An arginine on a surface loop, with an aspartate close by, marks the site where an antibody Fv meets its target, a DUF7668 domain-containing protein from Alphaproteobacteria. Neighbouring strands add a patch of valine and leucine side chains. All structures and outcomes here are computed, so the scores are predictions of binding and not measurements.

Target: MTEVPVLKDADASHPVPTIWRSSLTHLVEMVAGMLPSEEPGPFAMDDLIRWRSNISRYGASIGGVPDESWETSVVQWMDGYWDVLVDLFSADGQRTDLVMSVQIFESESGYEFKVDSIHVP

Starting design: VH: EVQLVESGAEVKKPGSSVKVSCMASGGTFSDHTFSWVRQAPGQGLEWMGGIYPLKNMKNYAQKFQGRVTITADASTSTVYMELSSLRSEDTAVYYCARHGPPDDEEPSYFALGVWGQGTTVTVSS VL: QSALTQPASLSGSPGQSITISCSGSSSDLGKNNPVSWYQQHPGKAPKLIIYDNSKRPSGVSDRLSGSKSGTTASLTISGLQAEDEADYYCSSLPGILYFVFGGGTKLTVL

Folding the sequences together gives this model.
Amino acid sequence: MTEVPVLKDADASHPVPTIWRSSLTHLVEMVAGMLPSEEPGPFAMDDLIRWRSNISRYGASIGGVPDESWETSVVQWMDGYWDVLVDLFSADGQRTDLVMSVQIFESESGYEFKVDSIHVP
Amino acid sequence: EVQLVESGAEVKKPGSSVKVSCMASGGTFSDHTFSWVRQAPGQGLEWMGGIYPLKNMKNYAQKFQGRVTITADASTSTVYMELSSLRSEDTAVYYCARHGPPDDEEPSYFALGVWGQGTTVTVSS
Amino acid sequence: QSALTQPASLSGSPGQSITISCSGSSSDLGKNNPVSWYQQHPGKAPKLIIYDNSKRPSGVSDRLSGSKSGTTASLTISGLQAEDEADYYCSSLPGILYFVFGGGTKLTVL
């Protein structure tokens, strides 16, 4: 009922697999500035500054990832990695026009996550 | 300012395929989402699927899954829709549309702000 | 069936106001799913008239207004004119790369 599997289907997008959601949430929280003691984490500080500047220019205020985001977010297999679009919500819980694009790669220890961009699709 | 120009009308036999093109001009292409919407004679609008060319991400309405393929070519700023195994019920006008308001004054991808002129596809034996 | 429900037809007299309703499930038309509206005259492509529940694109008359409450959206046309005679569709985007329409409303101006 609640488990969304990892799929390698290059022909269409699918709901975001359940096993990635906590990691994706953590990445959004980091970009949103909610975890200052962990900065810069896996990011170059220049990337964080640029993404936050882009969010500000769009007039958006980004918060955490509510459960509703997983009803609208999508992933697609790209023959070697997955592209995820995480639907971004404001700090007061409203859906924004912005998505965070994350590339996900298989590794021996599980999955590696690379934030690519924040934009309006 | 942004314009979508679709390919010309098609007459097809049942069981064949059709591929409709939609060329965008007057704006950036790859970072906008595009949809295909059809309208059978006397019927309402029916969303078929969409594509986000920047990531080559796509999705289809369940009704068309397995028969429709949507692709994009950034070098020509063109989106394509191919519908296979055609039946008489597929007789319709096929529209491409770009997401976002027409003027890009406010970025919002929740709406179809720019529409092509429509391509009439007639399926008859 | 359409994901969003609209009346099949409505009519009004010149100068009147009329409201077209659009309803759906919470997943299709809930708080996180902005509604848009399209006007289509015979033989023409649809034209976006309302987006983000209530915003008008440039060039759309302020006689047209939109609102949304709960899982119901409304398009109101005030001061009806002959040119308002058209088909009207509501829509939402329940997920990234997933779009739905209402069944459409034929508006007749008598």

The prefixes H: and L: mark the antibody's heavy and light chains, each numbered sequentially, while target residues have no prefix. At the start, the light chain surrounds Arg95, CDR-H2 lies across the strands, and CDR-H3 rests near Asp97. Each mutant is compared with the working design, the best so far.

Changing H:Tyr52 to Arg gives a mutant that scores far below the starting design. The CDR-H2 tyrosine lies against Leu85, His119 and Pro121 and hydrogen-bonds to His119. With arginine, the complex cannot be modelled confidently, which suggests that a flexible, charged chain is a poor replacement for the ring.

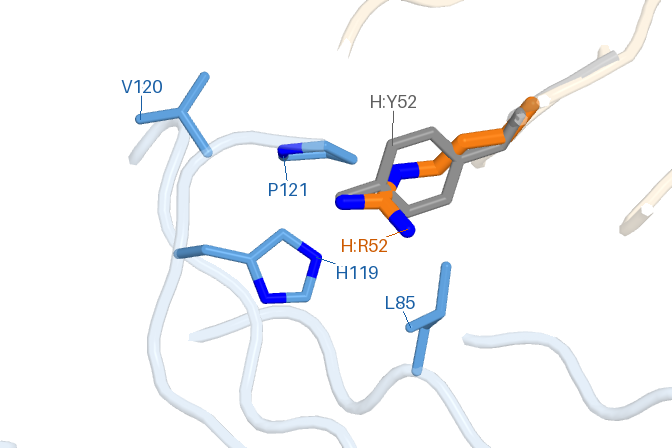
H:Tyr52 to Arg, with the old side chain in gray, the new one in orange, and target residues Leu85, His119, Val120 and Pro121 in blue. Only one of the repeated predictions is pictured each time, with dashes for its possible hydrogen bonds; some don't hold up in repeat predictions, and the text doesn't count them.

In CDR-H3, H:Ser108 to Val with H:Tyr109 to Glu scores far below the working design. Position 108 only grazes Asp97 in either form. The tyrosine contacts Asp97, Val120 and Pro121, whereas glutamate loses Val120 and, despite a backbone hydrogen bond, brings its negative charge close to Asp97. Repulsion is plausible, although the valine may share the blame.

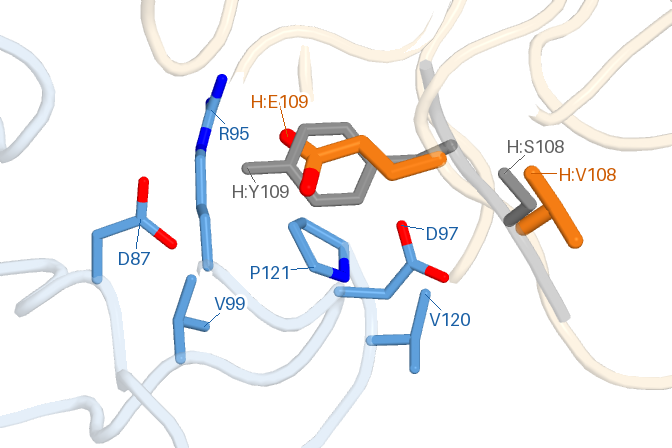
H:Ser108 to Val and H:Tyr109 to Glu near Asp97, Val120 and Pro121.

Pairing H:Tyr109 to Phe with L:Asn32 to Gln puts the score far below that of the working design. Lacking the hydroxyl, the ring at 109 merely brushes Asp97 and Val120. In CDR-L1, glutamine keeps contact with Phe89 but loses the packing and backbone hydrogen bond to Arg95. Either loss could matter, and a new contact between H:Lys55 and Asp83 does not compensate.

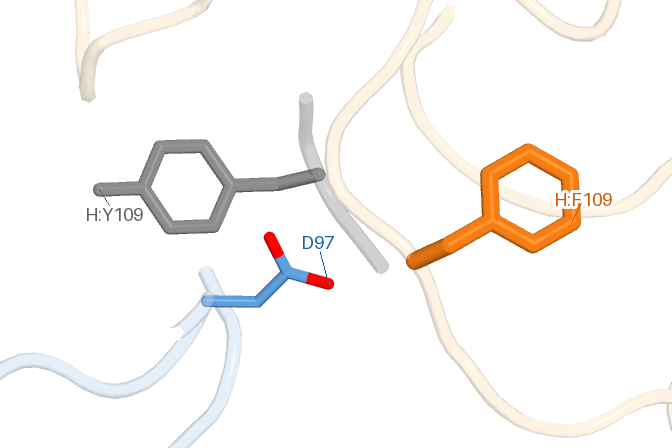
H:Tyr109 to Phe beside Asp97, with the old binder laid onto the new pose.

The CDR-H2 mutant carrying H:Lys55 to Leu and H:Met57 to Asp scores far below the working design. Lysine supplies a salt bridge to Asp116 and a hydrogen bond to Ser101, while methionine covers Val74, Val75, Gln76 and Leu85. No reliable pose emerges, perhaps because the pair both removes a favourable charge and puts a carboxylate on a largely nonpolar patch.

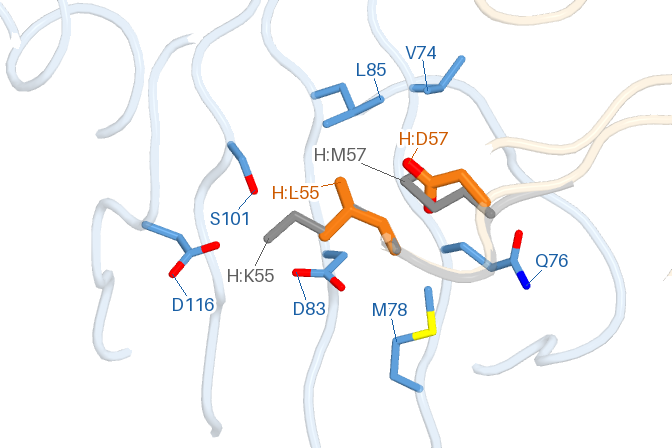
H:Lys55 to Leu and H:Met57 to Asp, overlaid on the earlier pose near Val74, Leu85, Ser101 and Asp116.

With L:Pro94 to Phe, the score falls far below the working design's. This CDR-L3 proline only skims Glu71, Thr72 and Arg95, yet the mutant cannot be placed with confidence. The proline may shape the loop, or the larger ring may not fit.

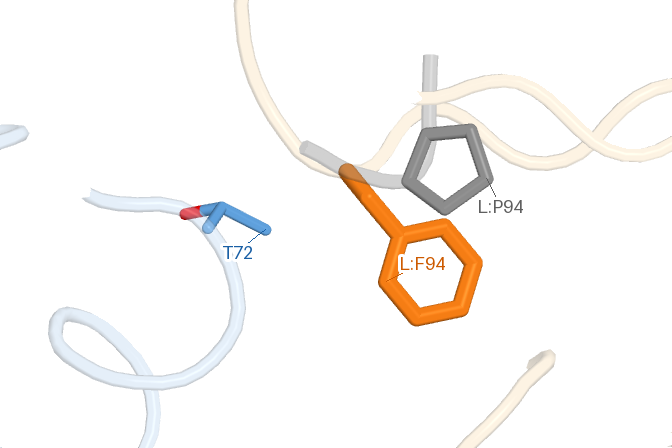
L:Pro94 to Phe beside Thr72.

The substitution L:Ile96 to Gly scores far below the working design. Isoleucine nestles among Val74, Leu85, Asp87 and Val99, and its backbone hydrogen-bonds to that of Thr72. The glycine mutant has no dependable pose, probably because it gives up this packing and loosens CDR-L3.

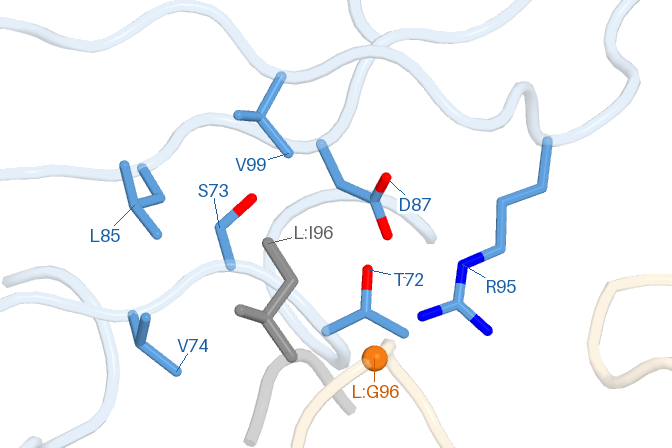
L:Ile96 to Gly, overlaid on the earlier pose among Thr72, Val74, Leu85, Asp87 and Val99.

Changing H:Phe110 to Gln leaves the score about level, and the substitution is not kept. Phenylalanine lies along Arg95, Thr96 and Asp97, while glutamine hydrogen-bonds with Asp97 and reaches Pro121. Elsewhere, H:Lys55, H:Met57 and H:His99 gain contacts, but H:Tyr109 loses its packing. The gains and losses appear to cancel.

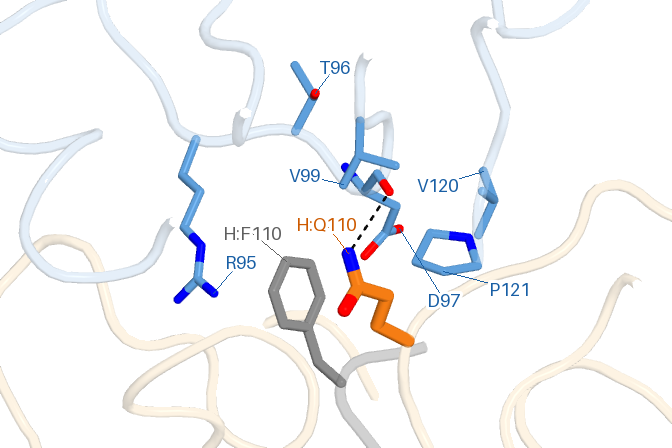
H:Phe110 to Gln near Arg95, Thr96, Asp97 and Pro121.

Together, H:Phe110 to His and L:Asn32 to Gly score above the working design, and both are carried forward. Histidine retains only the packing against Asp97, glycine makes just slight contact with Arg95, and H:Tyr109 gains a backbone hydrogen bond to Asp97. A polar ring may suit the aspartate better, but the contacts do not clearly explain the gain, and neither substitution can take the credit alone.

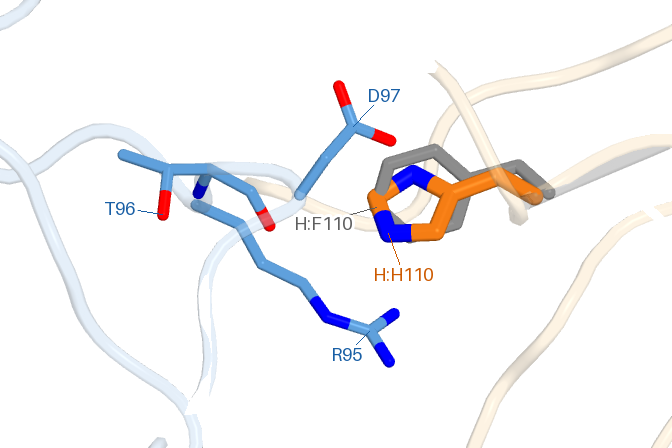
H:Phe110 to His beside Arg95, Thr96 and Asp97.

In CDR-L3, L:Leu93 to Gln with L:Gly95 to Ser scores below the working design. Glutamine adds a side-chain hydrogen bond to Arg95 alongside the existing backbone one, and serine settles against Thr72. Meanwhile H:Tyr109 gains a hydrogen bond to Asp87 and loses Val120. The added polar contacts may not repay the cost of shedding water.

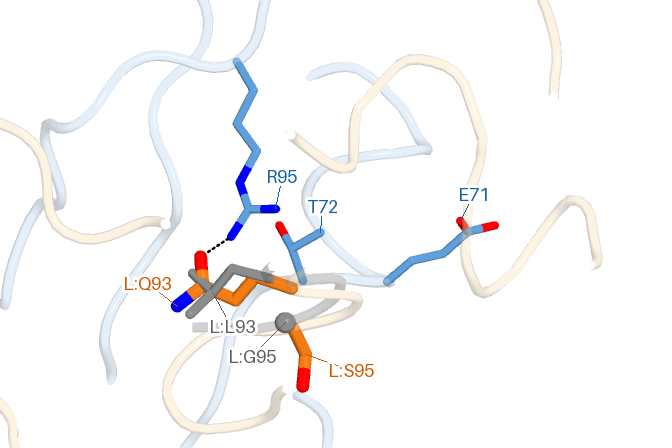
L:Leu93 to Gln and L:Gly95 to Ser near Glu71, Thr72 and Arg95.

The mutant with L:Leu93 to Phe scores above the working design and replaces it. The backbone hydrogen bond to Arg95 persists, and the ring now rests against that arginine. Aromatic faces pair well with guanidinium groups, which may outweigh the contacts lost between H:Tyr109 and Val120 and between L:Ile96 and Val99.

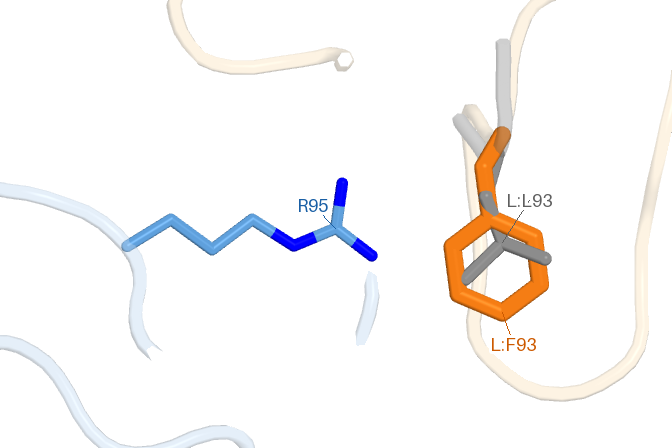
L:Leu93 to Phe beside Arg95.

Trimming H:Ser108 to Ala drops the score far below the working design's. Serine lightly touches Asp97 and Val120, and alanine still grazes Asp97, so the contacts do not explain so large a fall. The hydroxyl may support the loop's shape or a polar interaction with Asp97.

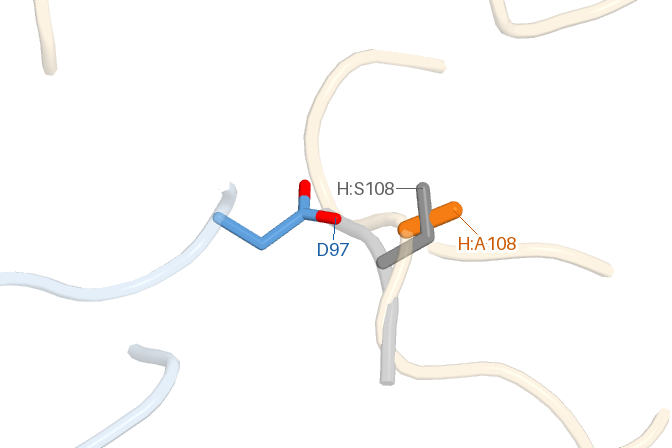
H:Ser108 to Ala beside Asp97.

Changing L:Gly95 to Arg lifts the score above that of the working design, and the substitution is kept. Glycine scarcely reaches Thr72 and the target's own Arg95, whereas the new side chain lies against Thr72 and Val74. No salt bridge appears, so the benefit probably comes from packing by its long stem.

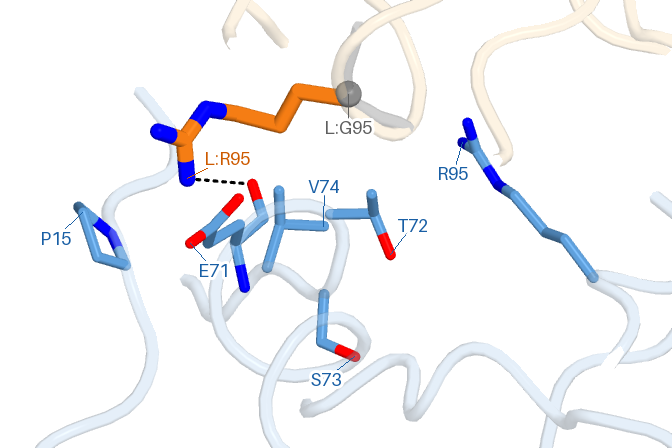
L:Gly95 to Arg near target residues Glu71, Thr72, Val74 and Arg95.

With H:Lys55 to Tyr, the score is essentially unchanged, so lysine stays. Tyrosine trades the Asp116 salt bridge for hydrogen bonds to Asp116 and Ser117, keeps the bond to Ser101, and leans on Ser101 and His119. Nearby, H:Met57 gains Asp83 but loses Val74 and Val75. The exchange seems to be an even one.

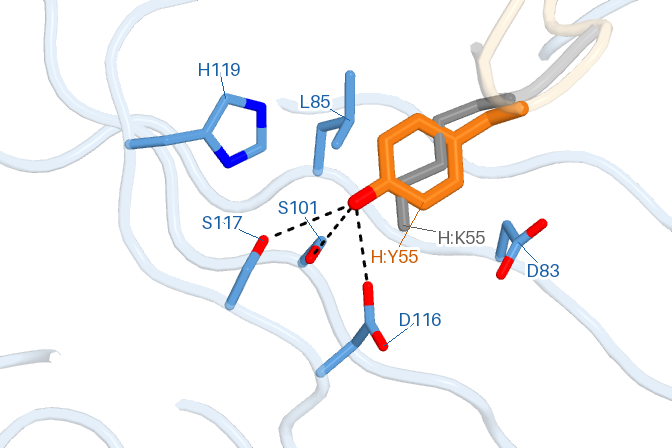
H:Lys55 to Tyr among Ser101, Asp116, Ser117 and His119.

Combining H:Tyr52 to Lys with L:Gly32 to Glu gives a score far below the working design's. In that design, the tyrosine contacts Leu85, His119 and Pro121, and the glycine's backbone now hydrogen-bonds to Arg95. The mutant yields no trustworthy pose. This echoes the result with arginine at H:52, although the glutamate may also contribute.

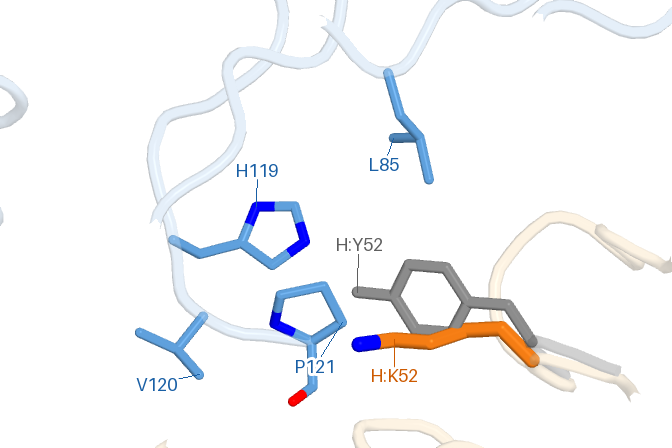
H:Tyr52 to Lys, overlaid on the earlier pose near Leu85, His119 and Pro121.

The best design overall carries H:Phe110 to His, L:Asn32 to Gly, L:Leu93 to Phe and L:Gly95 to Arg. It scores far above the starting design, and its interface is predicted with confidence.

Final design: VH: EVQLVESGAEVKKPGSSVKVSCMASGGTFSDHTFSWVRQAPGQGLEWMGGIYPLKNMKNYAQKFQGRVTITADASTSTVYMELSSLRSEDTAVYYCARHGPPDDEEPSYHALGVWGQGTTVTVSS VL: QSALTQPASLSGSPGQSITISCSGSSSDLGKGNPVSWYQQHPGKAPKLIIYDNSKRPSGVSDRLSGSKSGTTASLTISGLQAEDEADYYCSSFPRILYFVFGGGTKLTVL

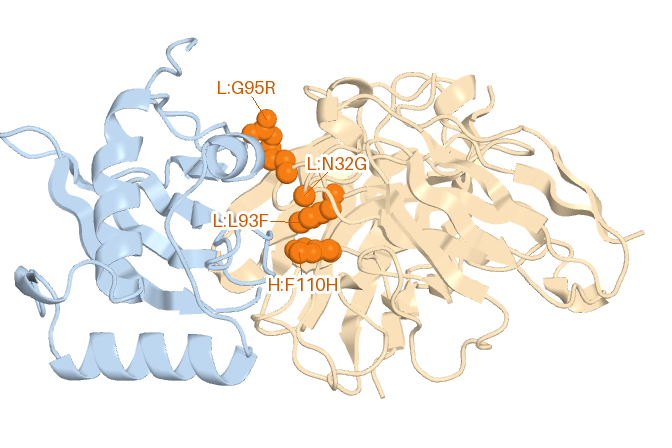
The final complex, with the target in pale blue, the binder in pale orange, and side chains that differ from the start as orange spheres.

Against this target, the predictions favour nonpolar and aromatic cover for the strands around Val74 and Leu85: isoleucine at L:96, methionine at H:57 and tyrosine at H:52, extended toward Thr72 by a long side chain at L:95. The target's Arg95 is best met by an aromatic ring at L:93, with hydrogen bonds from L:Asn33 and the light-chain backbone. Around Asp97, the favoured side chains are polar but not acidic: H:Ser108 and H:His110 hydrogen-bond to it in the final model, and H:Tyr109 packs beside it. At H:55, either lysine or tyrosine can engage Ser101 and Asp116.

The predictions argue against a flexible cation at H:52, glycine at L:96, phenylalanine in place of L:Pro94, and loss of the hydroxyl at H:108. Acidic residues at H:57 and H:109 are also suspect, though that evidence comes only from paired substitutions.